Client: This site sets a cluster of glutamates beside a nonpolar patch. How does a binder cover the greasy surface without leaving those charges short of water or partners?

Consultant: That is the problem posed by this heavy metal-associated domain-containing protein from Listeria monocytogenes. All structures and binding effects here are model predictions, not experimental findings.

Client: The binder is a nanobody, numbered sequentially along its chain rather than by an antibody scheme.

Target sequence: MAEKTVYRVDGLSCTNCAGKFEKNVKQLPGVTSATVNFGASRISVEGQTTIEELEEAGAFENLIIRDDQEND

Starting nanobody: QVQLVESGGRLVQTGGSLRLSCAASGDTSNVYTMGWFRQAPGKEREFVAAISVKGGNTYYADSVAGRFTISRDNAKNTVALQMNSLKPEDTAIYYCAARARLTRRRRETYWGQGTQVTVSS

Predicted complex (target, then binder):
Amino acid sequence: MAEKTVYRVDGLSCTNCAGKFEKNVKQLPGVTSATVNFGASRISVEGQTTIEELEEAGAFENLIIRDDQEND
Amino acid sequence: QVQLVESGGRLVQTGGSLRLSCAASGDTSNVYTMGWFRQAPGKEREFVAAISVKGGNTYYADSVAGRFTISRDNAKNTVALQMNSLKPEDTAIYYCAARARLTRRRRETYWGQGTQVTVSS
Repeated sequence: MAEKTVYRVDGLSCTNCAGKFEKNVKQLPGVTSATVNFGASRISVEGQTTIEELEEAGAFENLIIRDDQEND
Repeated sequence: QVQLVESGGRLVQTGGSLRLSCAASGDTSNVYTMGWFRQAPGKEREFVAAISVKGGNTYYADSVAGRFTISRDNAKNTVALQMNSLKPEDTAIYYCAARARLTRRRRETYWGQGTQVTVSS
């Protein structure tokens, strides 16, 4: 299985916005799968990506991507 | 500030092709993604396509995937949208957008004035 990594997603304001972000992340060349958990403000990504690439994918949804291990 | 100027919108027949262009000027050093949105009469503005500045990754809405191609000329700070197999439902004002990272937590979106695309049956 490809490596699974969880990221925190700040700025998720609606489920439609979450769906748009998820769809864009799935288009990244290194990503084999992606699932947004709207209620937890997280995205789970299988494959290879970076926070920079994820922020680019969510740029127009006003999202900021952080490592899941970041303290609030 | 970033200024965006779209060009290329016009009337075309169903099945036709059209190329839109967007020139970015001003302080573009912090722009990290550029893209196209569109708004048809009576509808909300919707995402069409985006391209990342650094890596060149592209993103498309389902409604245009396979028909539209976004590209960027890094030397000129221009973004183009090649639109093929046009349908009447593609009729809209097309807006160029640029997303900039001003600080770690401050991001801004700049919008052009729009260019009208009309696809006749």

Where does it sit?

Consultant: Mostly on the target's helices. The binder's Thr33, Phe37, Ala50, Ala97, Arg99 and Thr109 surround target Phe60. Its Tyr59 lies against target Asn24, Gln27, Leu28 and Ala57, and its Lys54, Arg101 and Arg107 form salt bridges with the glutamates.

Client: Take the binder's Asn57 to His, in CDR2.

Consultant: Predicted binding is reduced. Histidine keeps asparagine's contact with target Leu28 and Pro29 and adds a hydrogen bond to Glu53. That bond may not repay the cost of fitting a larger ring.

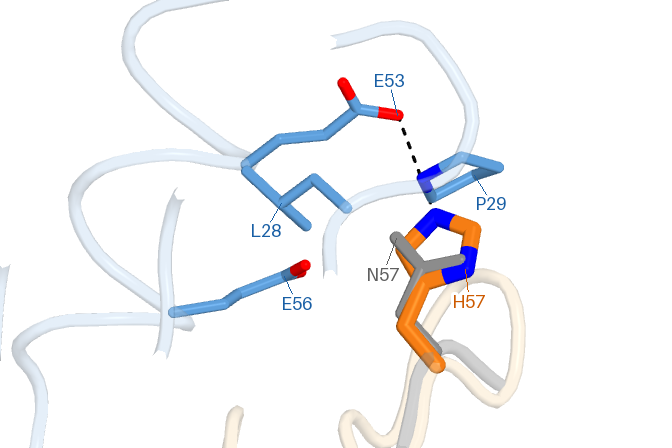
Asn57 to His near target Leu28, Pro29, Glu53 and Glu56, with the old side chain gray, the new one orange and target residues blue. Here and below, any dashes link polar atoms that lie close in one sampled model; the text goes by what most predictions agree on, which may be fewer bonds.

Client: What about Arg99 to Val, in CDR3?

Consultant: This improves predicted binding and becomes the best design so far. Valine gives up arginine's hydrogen bonds to target Asn62 and the Ala59 backbone but still touches Ala59 and Phe60. Binder Thr33 also gains a hydrogen bond to the Glu56 backbone. A compact hydrocarbon probably suits this nonpolar patch better than a long, charged chain.

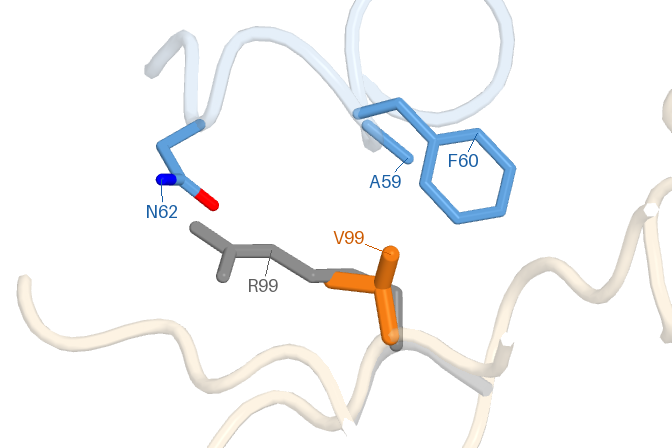
Arg99 to Val beside target Ala59, Phe60 and Asn62.

Client: With Val99 in place, how does Tyr32 to Gln fare in CDR1?

Consultant: Predicted binding is reduced. Tyrosine rests on target Glu56 and Ala59, whereas glutamine reaches only Glu56. A flat ring seems to cover this stretch of helix better than a flexible amide.

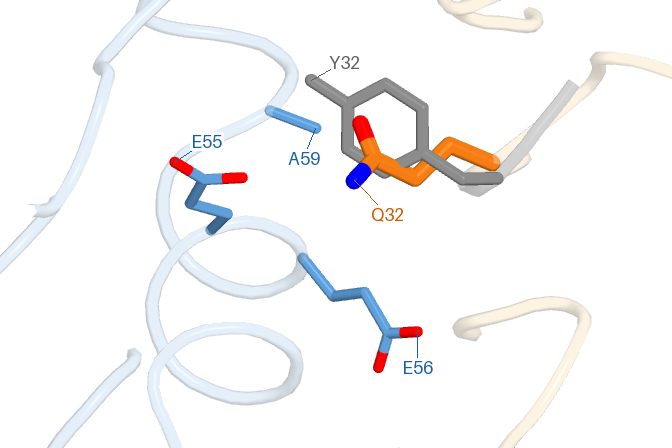
Tyr32 to Gln near target Glu55, Glu56 and Ala59.

Client: And Asn57 to Lys?

Consultant: Predicted binding is greatly reduced. Lysine keeps the Leu28 and Pro29 contacts and forms a salt bridge with target Glu53. Elsewhere, binder Arg105 pairs with target Asp10, and Thr33 loses its hydrogen bond. The contacts do not explain so large a drop, though length may be a liability here.

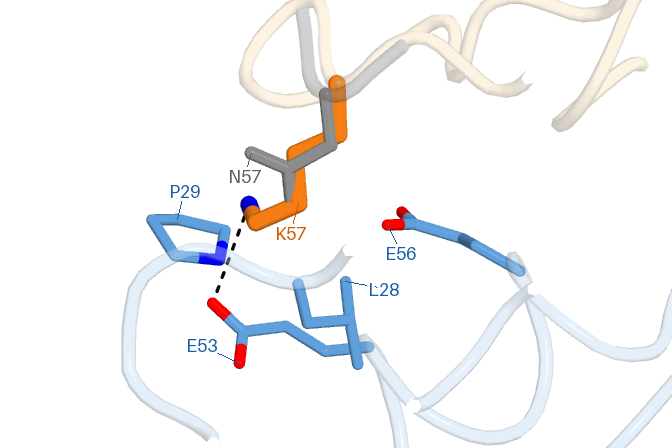
Asn57 to Lys among target Leu28, Pro29, Glu53 and Glu56.

Client: What does Arg105 to Lys do in CDR3?

Consultant: It leaves predicted binding essentially unchanged, so arginine stays. Arginine leans on target Ile64, which lysine only grazes. The charge is preserved, and that contact apparently matters little.

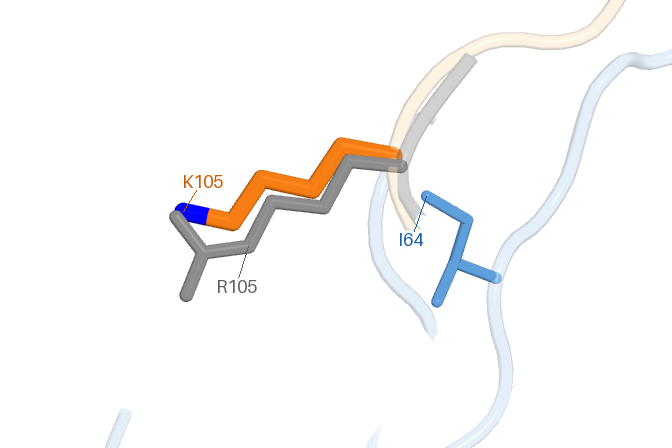
Arg105 to Lys next to target Ile64.

Client: In the same loop, Arg107 to Asp?

Consultant: This mutant has reduced predicted binding. Arginine pairs with target Glu55 and touches Asn62, while aspartate makes no lasting contact, and the Thr33 hydrogen bond goes too. A negative charge is probably unwelcome near this acidic helix.

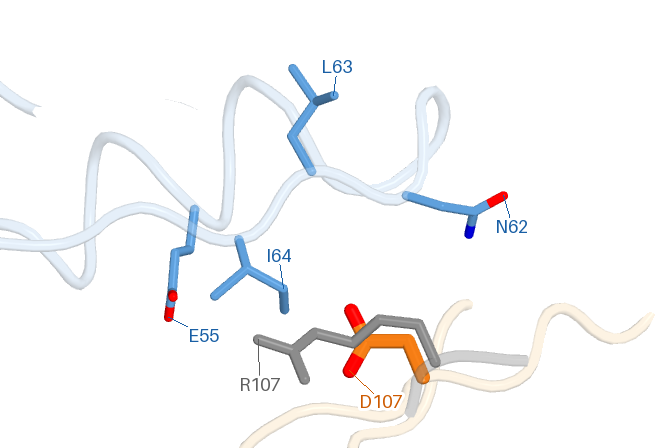
Arg107 to Asp near target Glu55, Asn62, Leu63 and Ile64.

Client: How about Ala97 to Ile, at the base of CDR3?

Consultant: The reduction in predicted binding is large. Both side chains touch target Phe60, but with isoleucine the ring gains binder Phe47 as a neighbour and loses Thr109, and Thr33 loses its hydrogen bond. I infer that the extra bulk displaces Phe60 from an already snug pocket.

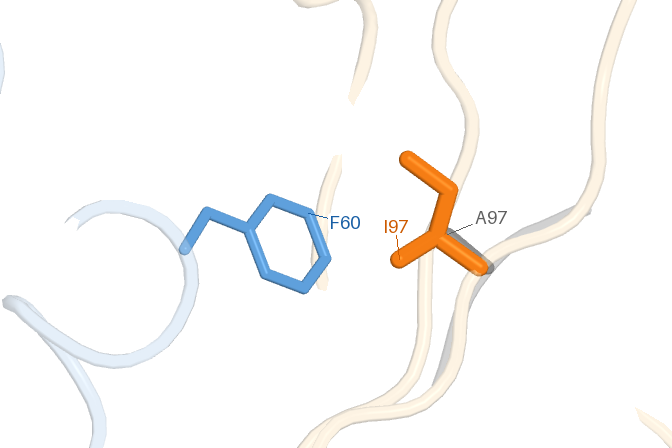
Ala97 to Ile against target Phe60.

Client: Over in CDR2, Tyr59 to His?

Consultant: Predicted binding is reduced. Like tyrosine, histidine contacts target Asn24, Leu28 and Ala57. It adds hydrogen bonds to Gln27 and the Asn24 backbone, while Thr33 again loses its own. A more polar ring may be a poor partner for leucine and alanine.

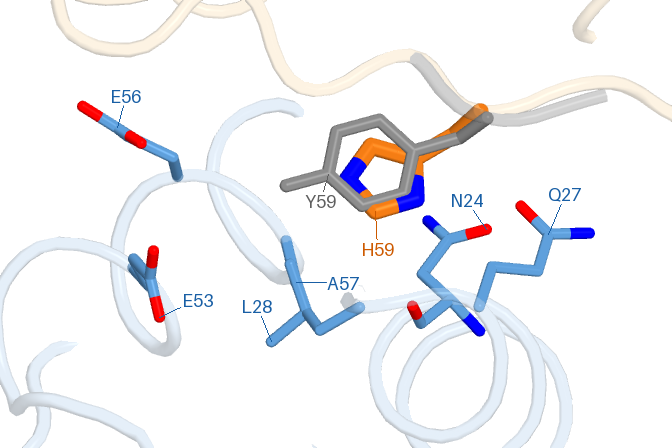
Tyr59 to His amid target Asn24, Gln27, Leu28, Glu53, Glu56 and Ala57.

Client: Suppose Tyr32 to Phe and Thr33 to Val in CDR1 come together with Gly55 to Arg in CDR2.

Consultant: Together they improve predicted binding, and this is now the best design so far. Phe32 keeps tyrosine's contacts with target Glu56 and Ala59. Val33 trades threonine's hydrogen bond for packing against Glu56, while still touching Ala59 and Phe60. Where glycine had no steady contact, Arg55 lies along target Glu52, Glu53 and Glu56, forming salt bridges with Glu52 and Glu56. Binder Lys54 lets go of Glu52, and Asn57 gains a hydrogen bond to Glu53. Both the greasier CDR1 and the added charge could help, and this mutant cannot separate them.

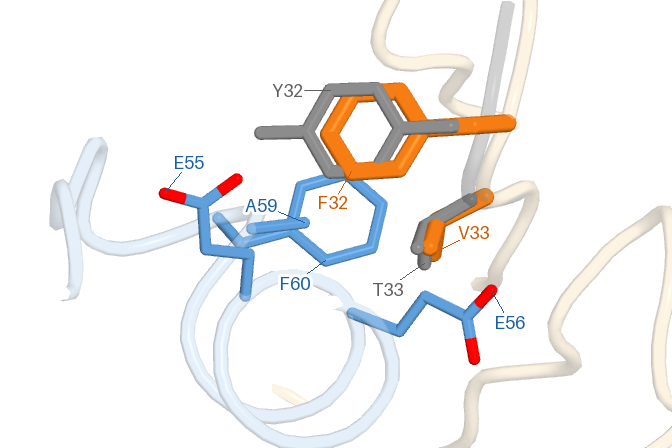
Thr33 to Val and Tyr32 to Phe near target Glu55, Glu56, Ala59 and Phe60.

Client: On that design, what about Thr58 to Leu in CDR2, with Arg104 to Tyr and Arg107 to Met in CDR3?

Consultant: The combination reduces predicted binding. Position 58 only brushes target Gln27 before and after, as position 104 does Ile64. Met107 settles against Asn62 and Ile64 but loses arginine's salt bridge with Glu55. That loss is a plausible cause, although no mutation here is isolated.

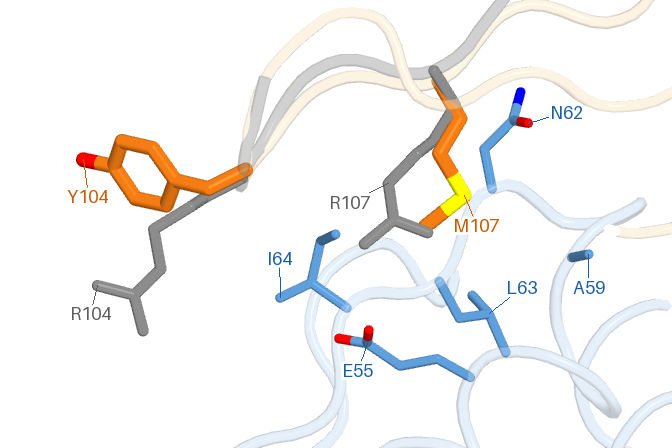
Arg107 to Met and Arg104 to Tyr near target Glu55, Ala59, Asn62, Leu63 and Ile64.

Client: And Tyr59 to Val?

Consultant: Predicted binding is about the same, and tyrosine is retained. Valine touches target Asn24 and Gln27 but no longer Leu28 or Ala57. The contacts alone do not explain the tie; perhaps shedding a polar group offsets the lost coverage.

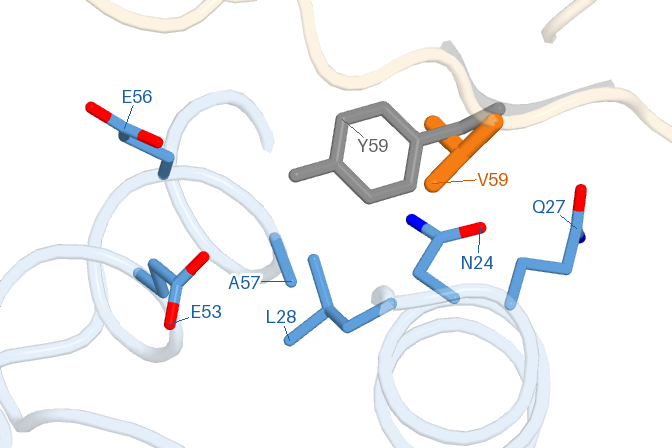
Tyr59 to Val amid target Asn24, Gln27, Leu28, Glu53, Glu56 and Ala57.

Client: What happens with Arg55 to Asn?

Consultant: There is no real change in predicted binding, so Arg55 remains. A hydrogen bond to target Glu56 replaces arginine's packing and its salt bridges with Glu52 and Glu56. Those bridges appear dispensable, perhaps because water competes for them, so the earlier gain should not be credited to this charge alone.

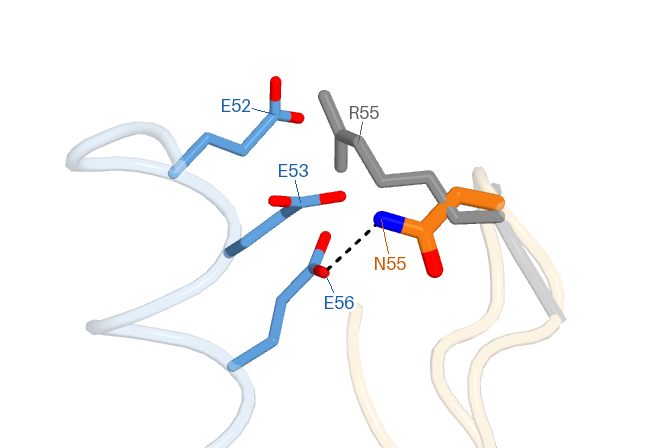
Arg55 to Asn facing target Glu52, Glu53 and Glu56.

Client: Consider Tyr59 to Gly, Arg101 to Lys and Arg104 to Glu together.

Consultant: For that mutant, predicted binding is reduced. Glycine gives up tyrosine's hold on target Leu28 and Ala57 and scarcely meets Asn24 and Gln27. In CDR3, Lys101 keeps the salt bridge with Glu55, and position 104 still only skims Ile64. Binder Asp62 and Arg105 gain packing on target Lys23 and Ile64, respectively. The missing side chain or the added negative charge could be responsible.

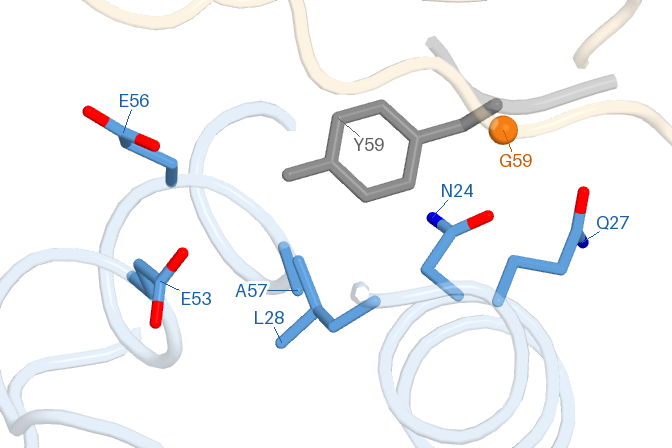
Tyr59 to Gly amid target Asn24, Gln27, Leu28, Glu53, Glu56 and Ala57.

Client: And Arg101 to Lys alone?

Consultant: Predicted binding is effectively unchanged, and the mutation is not kept. Either residue pairs with target Glu55, while binder Lys54 regains Glu52 and Arg107 touches Asn62. This suggests that the previous loss comes from the mutations at 59, 104 or both.

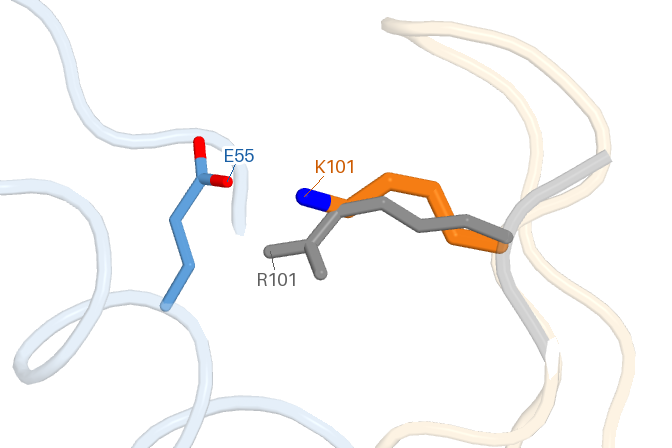
Arg101 to Lys beside target Glu55.

Client: How does Tyr59 to Phe compare?

Consultant: Predicted binding is improved, making it the best design so far. Phenylalanine keeps the contacts with target Asn24, Leu28 and Ala57 and adds Glu56. Binder Asn57 gains a hydrogen bond to Glu56, while Arg55 stops packing against it. The ring probably provides coverage without the cost of burying a hydroxyl, which fits the poorer showing of histidine and the tie with valine.

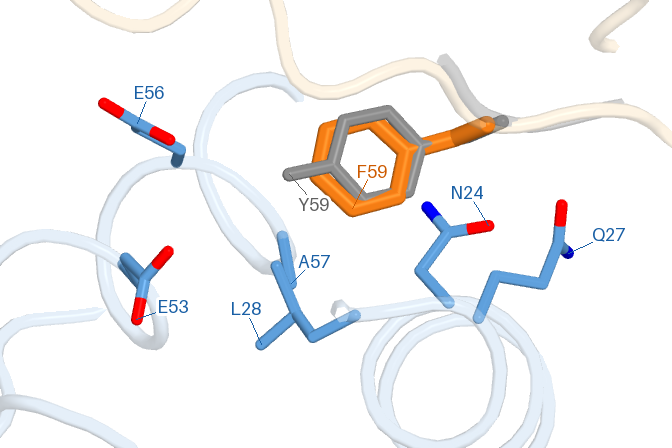
Tyr59 to Phe amid target Asn24, Gln27, Leu28, Glu53, Glu56 and Ala57.

Client: With Phe59 in place, Asn57 to Trp?

Consultant: That reduces predicted binding. Tryptophan keeps the contacts with target Leu28 and Pro29 and the hydrogen bond to Glu53, which it also packs against, but loses the bond to Glu56. Binder Arg55 gains a salt bridge with Glu53 and Phe59 touches Gln27, evidently without compensating. As with histidine and lysine, a larger side chain seems to fit less well.

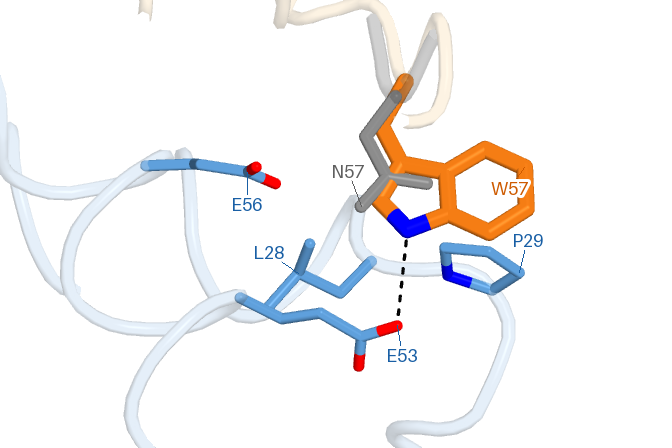
Asn57 to Trp among target Leu28, Pro29, Glu53 and Glu56.

Client: Which design is best overall?

Consultant: The one carrying Tyr32 to Phe, Thr33 to Val, Gly55 to Arg, Tyr59 to Phe and Arg99 to Val. Its predicted binding is greatly improved over the start, and the interface is modelled with confidence.

Final nanobody: QVQLVESGGRLVQTGGSLRLSCAASGDTSNVFVMGWFRQAPGKEREFVAAISVKRGNTFYADSVAGRFTISRDNAKNTVALQMNSLKPEDTAIYYCAAVARLTRRRRETYWGQGTQVTVSS

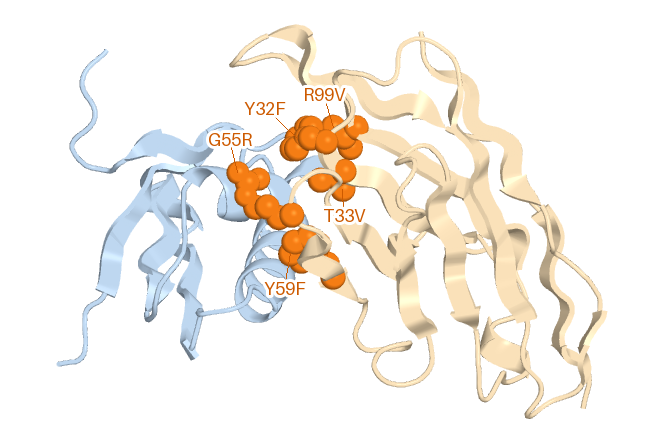
The whole final complex, with the target pale blue, the binder pale orange and side chains that differ from the start as orange spheres.

Client: So what does this target want from a binder?

Consultant: The predictions favor a close, largely nonpolar fit around target Ala59 and Phe60, supplied by binder Phe32, Val33, Phe37, Ala50, Ala97, Val99 and Thr109. They favor a ring at 32, a small residue at 97 and a compact hydrocarbon at 99. Over target Leu28 and Ala57, they prefer phenylalanine at binder position 59, next to a small Asn57 that hydrogen-bonds to Glu53 and Glu56.

At the edges, binder Tyr60's backbone bonds to target Gln27, and Asp62 pairs with Lys23. Positive charge near target Glu55 looks useful, especially at binder position 107, while 55, 101 and 105 tolerate the substitutions tried. The predictions argue against bulk at 57 or 97, glutamine at 32, histidine at 59 and aspartate at 107. An extra hydrogen bond or salt bridge does not by itself mean better predicted binding.